# Nanobody variants against the cation tolerance protein CutA

Target, CutA from Betaproteobacteria: MLFNRPKLIITTLPKNKCKLFIGELLNQRLIACANIIDNVQSMYWWKNKITTDSETIVMMKTTKKKIKGIKNFFLLNHPYETPELIVLNVHAEQKYLEWMIKETDNNG

Starting nanobody, numbered sequentially along the chain: QVQLQESGGGLVQAGGSLRLSCAVSGIDISSYNMYWYRQAPGKQRELVAIINKEGIPRYADSAKGRFTISRDNTKNTVYLQMDNLKPEDTAVYYCNAFRRGADYWGQGTQVTVSS

Folding the sequences together gives this model.
């Protein structure tokens, strides 16, 4: 397994619950950074109705090594019961990858 | 009909303590994450503390070490113990019960900390 492989994680949550959620992920070195895209309209089936919500998309940069810890963090801390946790394999430019690895080092 | 009723606010001198309560009816809080927010005049509402349905607390930096959130599912009530209060803690405090598809708020309780 390549534990330093770069990953992009996508999740959604309510705007007013974002900052503490992201702050704790950063404090635990589970992610290198997050990009926050606010004012997103989400449409989905909920209780047999198409529901529209306003949410925030959070895009997080991390490494393969941290994925298990992030899954456990989401289980305990994400505001949704079944949260979006989409993991993408990505290529990162070498110096950016080195920065991502450094920022997700538990010796921090 | 879901109702969240905050109580325990008031006027207190700096360094003092208050205990806020949020009594909930119409839902069983055992299946909800519970939140305290606050809003000072002219400021945006900010998250202060979380206690998830498993009983694990999280705190904003401004609250760490001074505030303690707790829940009593048998009384359907959430608490915020606020110690060593500062004038900067002056705000209306709101209780929130949340899960996807269900977002309930109280009307708030005023906390005023005088120097």
């Amino acid at each position: 397994m390549l534990f330093n492989r770069p990953k992009l994680i996508i999740t959604t949550l309510p705007k007013n619950k974002c900052k503490l959620f992201i702050g704790e992920l950063l404090n635990q070195r589970l992610i290198a950074c997050a990009n926050i895209i606010d004012n997103v309209q989400s449409m989905y089936w909920w209780k047999n109705k198409i529901t529209t919500d306003s949410e925030t998309i959070v895009m997080m940069k991390t490494t393969k090594k941290k994925i298990k810890g992030i899954k456990n963090f989401f289980l305990l801390n994400h505001p949704y019961e079944t949260p979006e946790l989409i993991v993408l394999n990505v290529h990162a430019e070498q110096k950016y990858l080195e920065w991502m690895i450094k920022e997700t080092d538990n010796n921090g | 009909q879901v109702q969240l009723q905050e109580s325990g606010g008031g006027l207190v001198q700096a360094g003092g303590s208050l205990r806020l309560s949020c009594a909930v009816s119409g839902i069983d809080i055992s299946s909800y994450n519970m939140y305290w927010y606050r809003q000072a005049p002219g400021k945006q509402r900010e998250l202060v503390a979380i206690i998830n349905k498993e009983g694990i607390p999280r705190y904003a930096d401004s609250a760490k070490g001074r505030f303690t959130i707790s829940r009593d599912n048998t009384k359907n009530t959430v608490y915020l113990q606020m110690d060593n209060l500062k004038p900067e803690d002056t705000a209306v405090y709101y209780c929130n019960a949340f899960r996807r598809g269900a977002d309930y708020w109280g009307q708030g309780t005023q906390v005023t900390v005088s120097s």

All structures and binding changes described here were computed, and none was measured.

## CDR3 and the target's loops

The predicted effect of Asn52Thr/Asn96Ser/Phe98Leu on affinity was strongly detrimental. In the starting binder, which served as the baseline, Asn52 in CDR2 hydrogen-bonded to the backbone of target Leu76. In CDR3, Asn96 hydrogen-bonded to target Lys17, and Phe98 lay against target Pro14, Lys17, Pro79 and Tyr80. The variant could not be placed reliably on the target. Shorter polar groups and the missing ring may all have contributed.

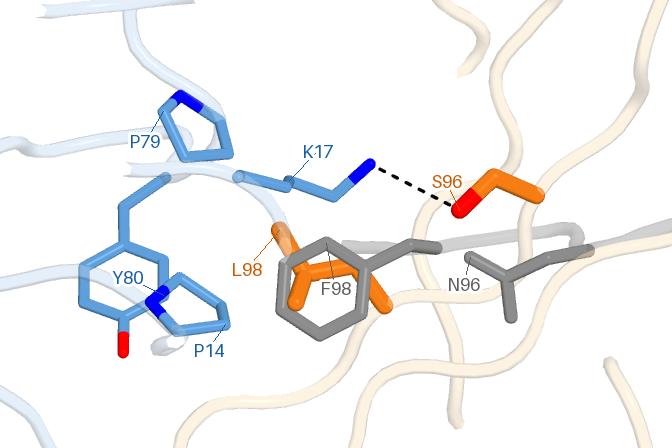
Phe98Leu and Asn96Ser near target Pro14, Lys17, Pro79 and Tyr80, with old side chains in gray, new ones in orange and target residues in blue. The close-ups each come from a single predicted structure, whose polar contacts are dashed; only those that persist from model to model count as bonds in the text.

The Arg58Lys/Phe98Leu/Arg100Val variant showed far poorer predicted binding. Binder Arg58 in CDR2 had rested on the target's helical Glu24 and Asn77, hydrogen-bonding to the latter. Arg100 in CDR3 had touched target Tyr44 and Tyr80, with a hydrogen bond to Tyr44 and a salt bridge to Glu55. No dependable complex emerged, possibly because valine lacked that reach and the neighboring ring at 98 was again absent.

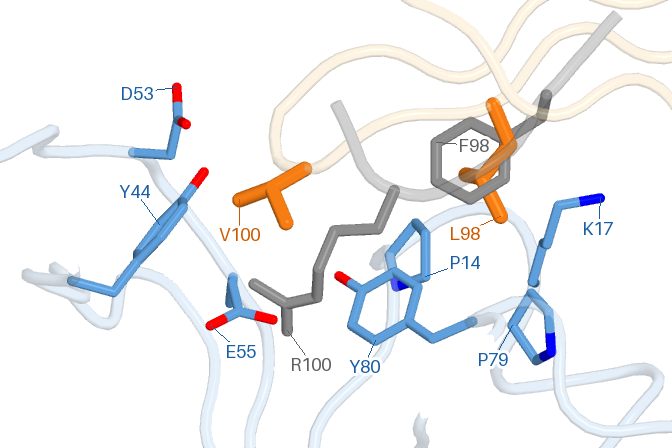
Phe98Leu and Arg100Val with target Pro14, Lys17, Tyr44, Glu55, Pro79 and Tyr80.

## CDR1, CDR2 and the target's helices

In the Tyr35Thr/Arg58Gln variant, the binder's modelled hold on the target was much weaker. Tyr35 in CDR1 had leaned on target Lys17, whose long hydrocarbon stem suits an aromatic partner. Threonine was probably too short to replace it, although the variant's uncertain placement left the role of glutamine unresolved.

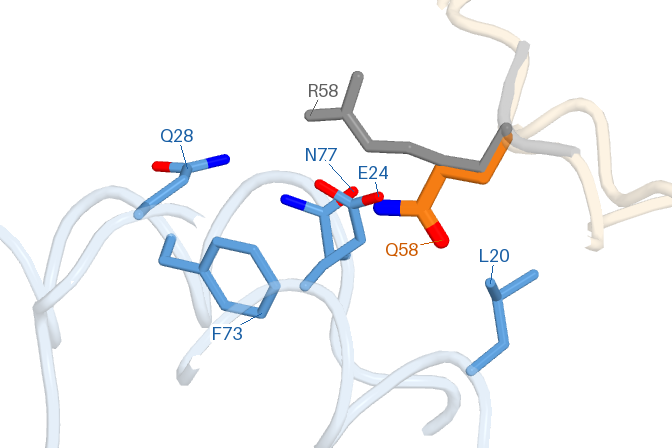
Arg58Gln, overlaid on the baseline pose, near target Leu20, Glu24, Phe73 and Asn77.

Swapping in Tyr35Asp/Arg58Gly produced what was predicted to be a much weaker binder, with no settled binding mode. Aspartate might in principle have paired with target Lys17, but it offered little packing surface. Glycine left no side chain to meet target Glu24 and Asn77.

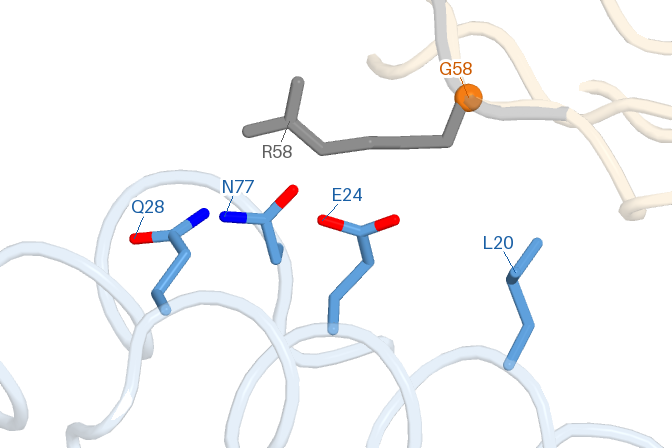
Arg58Gly, superposed on the baseline pose, with target Leu20, Glu24 and Asn77.

For Ser31Gly/Ile56Leu/Arg58Leu, predicted binding was higher, and this variant became the baseline. Binder position 31 in CDR1 made no lasting contact before or after, and Leu56 in CDR2 met target Leu76 as isoleucine had. Leu58 gave up the hydrogen bond to target Asn77 but packed against Leu20 as well as Glu24 and Asn77, suggesting that this helical patch suited a nonpolar side chain. Elsewhere, binder Asp61 gained a hydrogen bond to target Asn27, and binder Arg100 gained a salt bridge to target Asp53. No single swap could be given the credit.

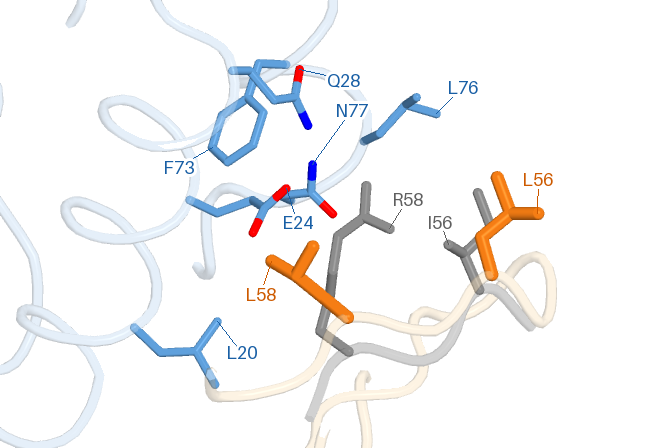
Arg58Leu and Ile56Leu beside target Leu20, Glu24, Phe73, Leu76 and Asn77.

## CDR3 between the target's loops and strands

The computed effect of Asn33Asp/Tyr59Ile/Phe98Ile on affinity was severely detrimental, and the binder's position became uncertain. Asn33 in CDR1 had only grazed target His78 and Pro79, and Tyr59 in CDR2 had only grazed target Leu20 and Glu24. Phe98 was the likelier source of the loss, since branched isoleucine cannot present a flat face to the target's prolines and Tyr80.

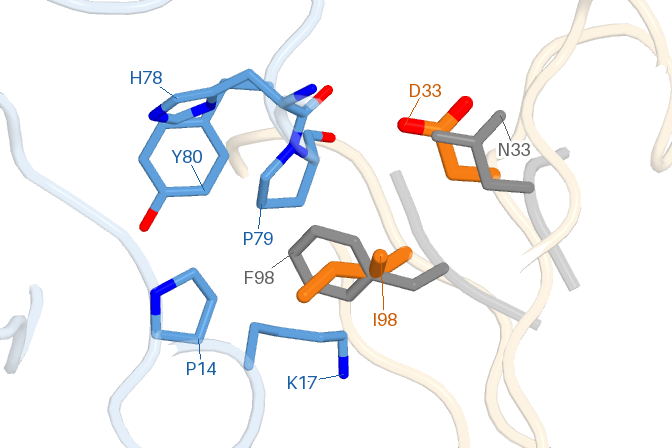
Phe98Ile and Asn33Asp with target Pro14, Lys17, His78, Pro79 and Tyr80.

The Leu58Lys/Arg100Leu variant showed much poorer modelled binding and no well-defined complex. In the baseline, binder Arg100 lay against target Trp46 and Tyr80, hydrogen-bonded to Tyr44, and formed salt bridges with Asp53 and Glu55. Leucine offered neither the charge nor the planar end of arginine. Lysine at 58 may also have fitted poorly beside target Leu20.

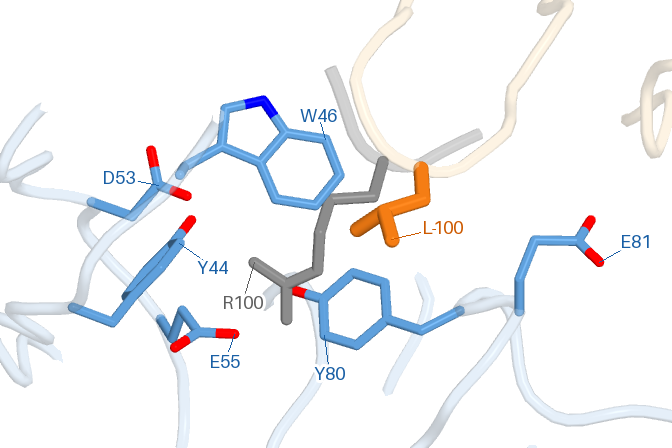
Arg100Leu, laid over the baseline pose, among target Tyr44, Trp46, Asp53, Glu55 and Tyr80.

In the Asn52Val/Arg100Pro variant, the predicted hold on the target was far weaker. Valine has no side-chain donor for the backbone of target Leu76. Proline would have lost the reach of arginine toward the target's strands and might have bent CDR3. These explanations remained tentative because no trustworthy arrangement was found.

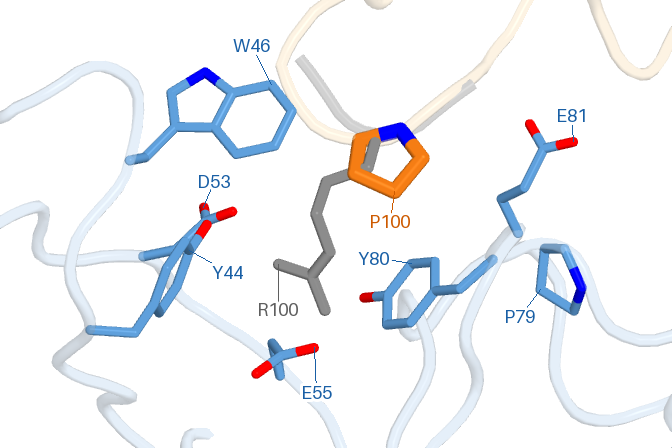
Arg100Pro near target Tyr44, Trp46, Asp53, Glu55 and Tyr80.

With Lys53Asn/Arg100Phe swapped in, the binder was expected to bind about as well as the baseline, which was retained. Binder Lys53 in CDR2 had formed a salt bridge with target Glu81, whereas asparagine found no regular partner. Phe100 lost the salt bridges of arginine but packed against target Tyr44, Trp46 and Tyr80, and its backbone hydrogen-bonded to Glu81. Aromatic packing apparently compensated, so a positive charge was not essential at either binder position in this combination.

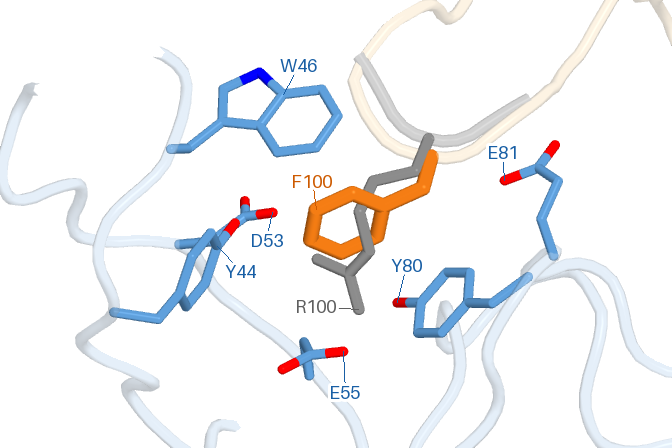
Arg100Phe with target Tyr44, Trp46, Asp53, Glu55, Tyr80 and Glu81.

For Asn33Leu/Asn96Arg, computed binding was sharply lower, with no credible docking. The original contact at binder position 33 was marginal, but Asn96 had accepted a hydrogen bond from target Lys17. Arginine would have brought bulk and a like charge toward that lysine, a plausible cause of the loss.

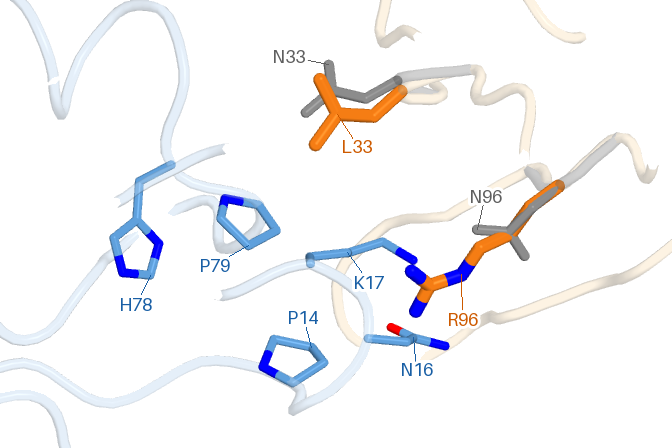
Asn33Leu and Asn96Arg, overlaid on the baseline pose, near target Asn16, Lys17, His78 and Pro79.

The modelled effect of Leu56Met/Phe98Val/Arg100Met on affinity was highly detrimental. Methionine at 56 was a conservative replacement beside target Leu76, but the CDR3 swaps removed both the ring at 98 and the planar, charged group at 100. Those two side chains had shared target Tyr80, and their joint loss may explain why the variant could not be positioned with confidence.

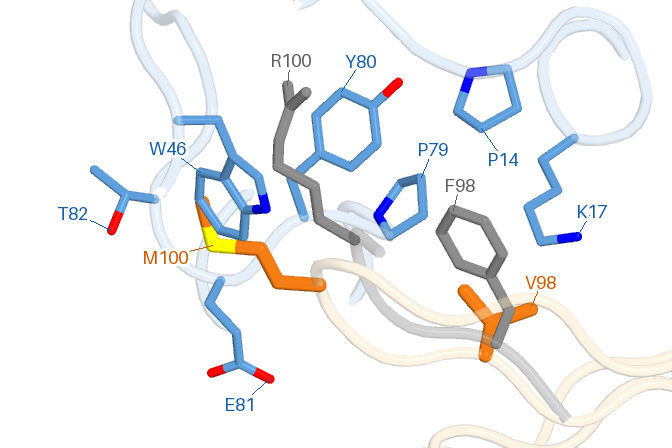
Arg100Met and Phe98Val, superposed on the baseline pose, with target Pro14, Lys17, Trp46, Pro79 and Tyr80.

The Leu58Ser/Asn96Tyr/Arg100Trp variant showed far poorer predicted binding and an unresolved binding mode. Serine offered little to cover target Leu20, and tyrosine may have crowded target Lys17, where the compact Asn96 had bonded. Because phenylalanine had been tolerated at binder position 100, this result was not evidence against aromatic residues there in general.

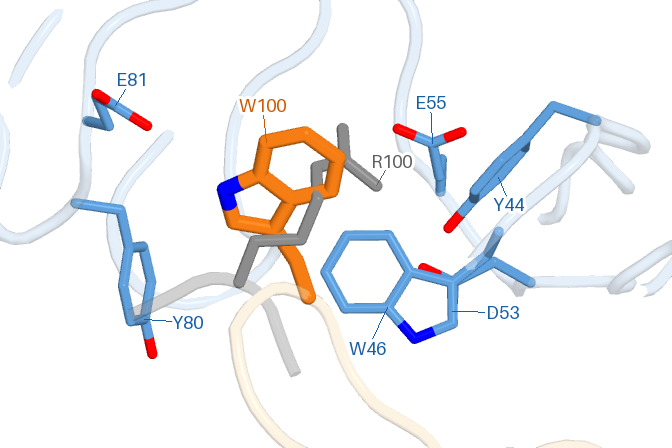
Arg100Trp beside target Tyr44, Trp46, Asp53, Glu55 and Tyr80.

## Around target Asn77 and Lys17

In the Asn33Met/Arg99Lys variant, the binder's predicted hold was stronger, and both swaps entered the baseline. Where binder Asn33 had merely brushed target His78 and Pro79, the longer, flexible methionine packed against target Asn77. Lys99 in CDR3 skimmed target Pro79, as arginine had, and also Glu81. Binder Asp61 lost its hydrogen bond to target Asn27. The added packing at 33 was the more evident explanation, although the swaps were not tested separately.

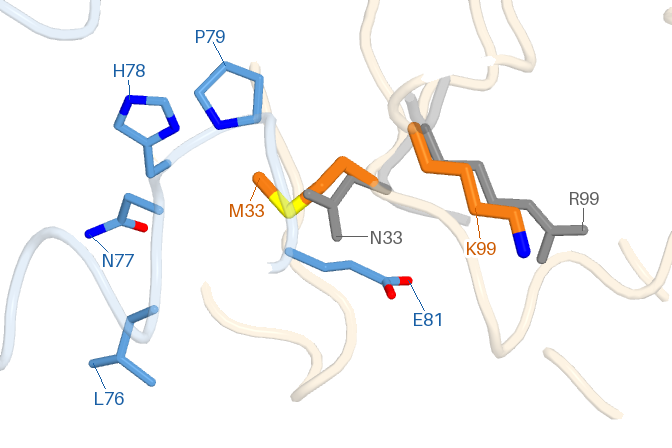
Asn33Met and Arg99Lys near target Asn77, His78, Pro79 and Glu81.

Swapping in Asp28Thr/Met33Asn/Leu58Ala gave a much weaker binder in the prediction. Position 28 in CDR1 had no persistent target contact with either residue. The restored Asn33 traded packing on target Asn77 for a hydrogen bond to the backbone of His78. Binder Leu58 had by then covered target Leu20, Glu24, Phe73 and Asn77, whereas alanine scarcely reached Leu20. Thinner packing on the helices probably accounted for much of the decline.

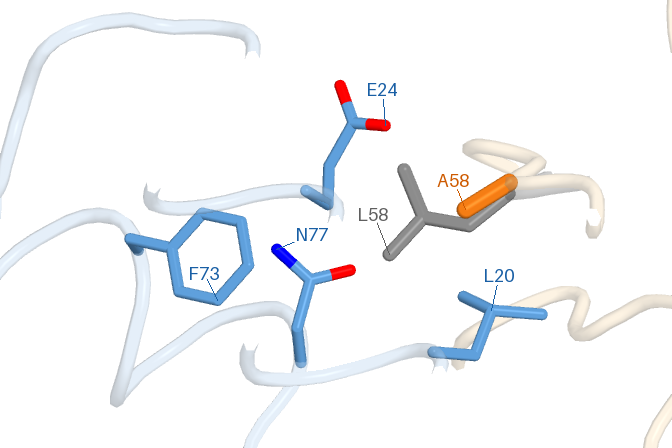
Leu58Ala with target Leu20, Glu24, Phe73 and Asn77.

For Tyr35Phe/Phe98Ile/Arg100Gln, expected binding was far lower, and the complex was poorly determined. Phenylalanine preserved the ring that had faced target Lys17, so the CDR3 swaps seemed more suspect. Isoleucine removed the aromatic face at 98, and glutamine could neither form salt bridges with target Asp53 and Glu55 nor supply a ring in their place.

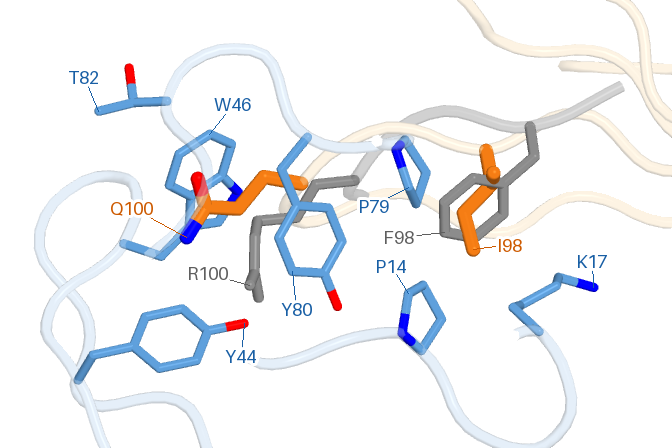
Arg100Gln and Phe98Ile among target Pro14, Lys17, Tyr44, Trp46, Pro79 and Tyr80.

The predicted effect of Tyr35Val/Leu58Ala on affinity was strongly detrimental, leaving no convincing placement. Both swaps shortened side chains that had packed on the target, one against Lys17 and the other against the helical patch around Leu20. Valine and alanine were nonpolar but presumably too small to fill those spaces.

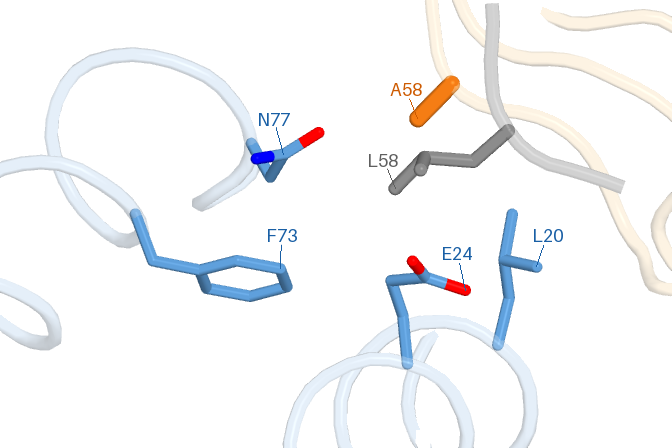
Leu58Ala facing target Leu20, Glu24, Phe73 and Asn77.

## Binder position 52 and its surroundings

The Ile50Phe/Asn52Glu/Tyr59Lys variant showed much poorer computed binding. Phe50 in CDR2 extended isoleucine's contact with target Leu20 to Phe21 and Asn77, and framework Leu47 gained contact with target Lys17. However, Glu52 touched target Leu76 without the backbone hydrogen bond, and Lys59 lost a faint contact with target Leu20. Also lost were a hydrogen bond from framework Tyr37 to target Asn16, the salt bridge from binder Lys53 to target Glu81, and the packing of binder Leu56 on target Leu76. The larger side chains may have shifted the binder, gaining local contact at the expense of the wider fit.

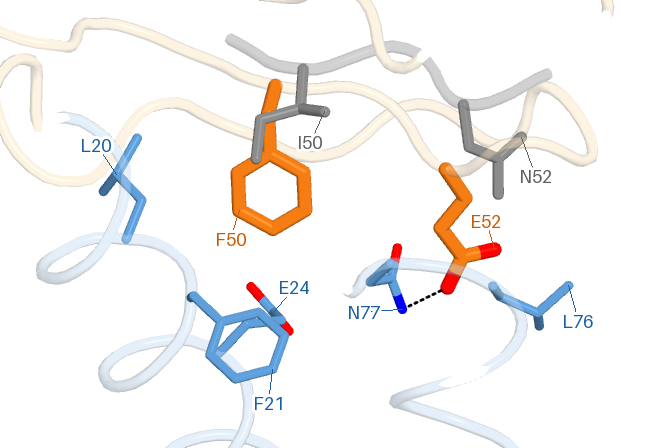
Ile50Phe and Asn52Glu with target Leu20, Phe21, Leu76 and Asn77.

In the Met33Pro/Asn52Tyr/Asn96Ser variant, the modelled hold was far weaker, and the binder's orientation was unclear. Proline was unlikely to reach target Asn77 as methionine had. The other swaps replaced the amides that bonded to target Leu76 and Lys17, with one side chain perhaps too large and the other too short.

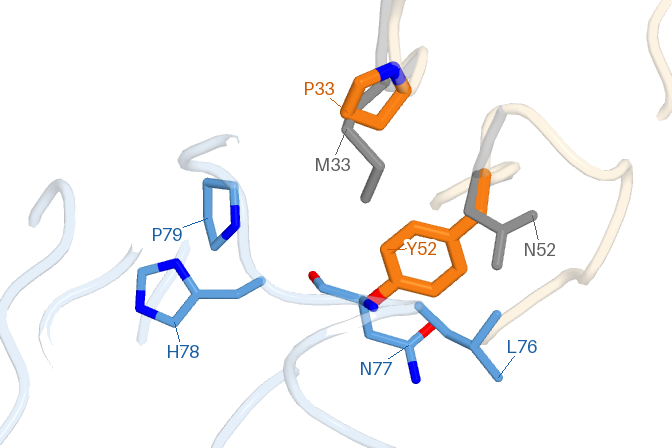
Asn52Tyr and Met33Pro, laid over the baseline pose, near target Leu76, Asn77, His78 and Pro79.

With Asn52Met/Asn96Tyr/Phe98Met swapped in, the binder was predicted to be much weaker and had no reliable bound structure. Methionine at 52 could not donate a hydrogen bond to target Leu76, and tyrosine at 96 may have been too bulky beside target Lys17. Methionine at 98 stayed nonpolar but lacked the rigid ring that had spanned the target's loops.

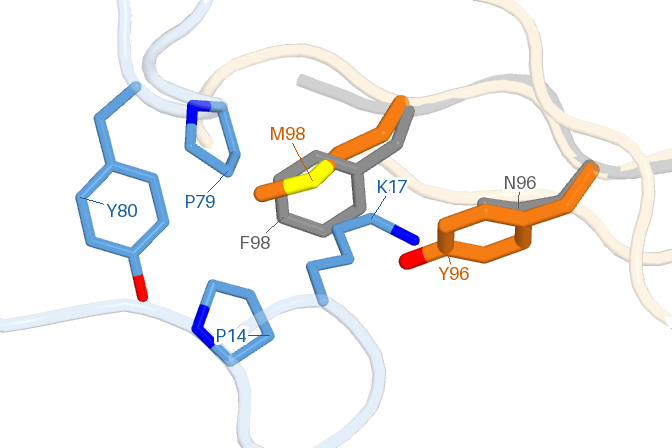
Phe98Met and Asn96Tyr, overlaid on the baseline pose, with target Pro14, Lys17, Pro79 and Tyr80.

## The complete interface

The best design carried Ser31Gly/Asn33Met/Ile56Leu/Arg58Leu/Arg99Lys. Its interface was modelled with confidence, and its predicted binding was far better than that of the starting nanobody.

Final sequence: QVQLQESGGGLVQAGGSLRLSCAVSGIDISGYMMYWYRQAPGKQRELVAIINKEGLPLYADSAKGRFTISRDNTKNTVYLQMDNLKPEDTAVYYCNAFKRGADYWGQGTQVTVSS

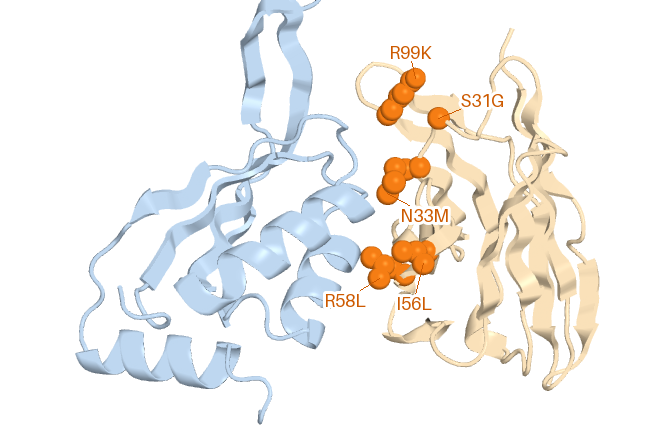
The final complex, with the target in pale blue, the binder in pale orange and side chains that differ from the start as orange spheres.

On the target's helices, the predictions favored substantial nonpolar side chains: binder Leu58 over Leu20, Glu24, Phe73 and Asn77, with Met33 on Asn77 and Leu56 on Leu76. Binder Leu47 and Ile50 also covered target Leu20, and Lys64 paired with target Glu24.

At the target's loops, they favored keeping the rings of binder Phe98 and Tyr35, together with the hydrogen bonds from binder Tyr37 to Asn16 and Lys17, from Asn96 to Lys17, and from Asn52 to the Leu76 backbone. Binder position 100 was best served by a planar group against target Tyr44, Trp46 and Tyr80, either arginine, which also paired with Asp53 and Glu55, or phenylalanine.

The predictions argued against small side chains at binder positions 35 and 58, nonaromatic ones at 98, aliphatic ones at 100, replacement of the asparagines at 52 and 96, and crowding within CDR2. Because every variant combined several swaps, these preferences remained inferences from recurring patterns.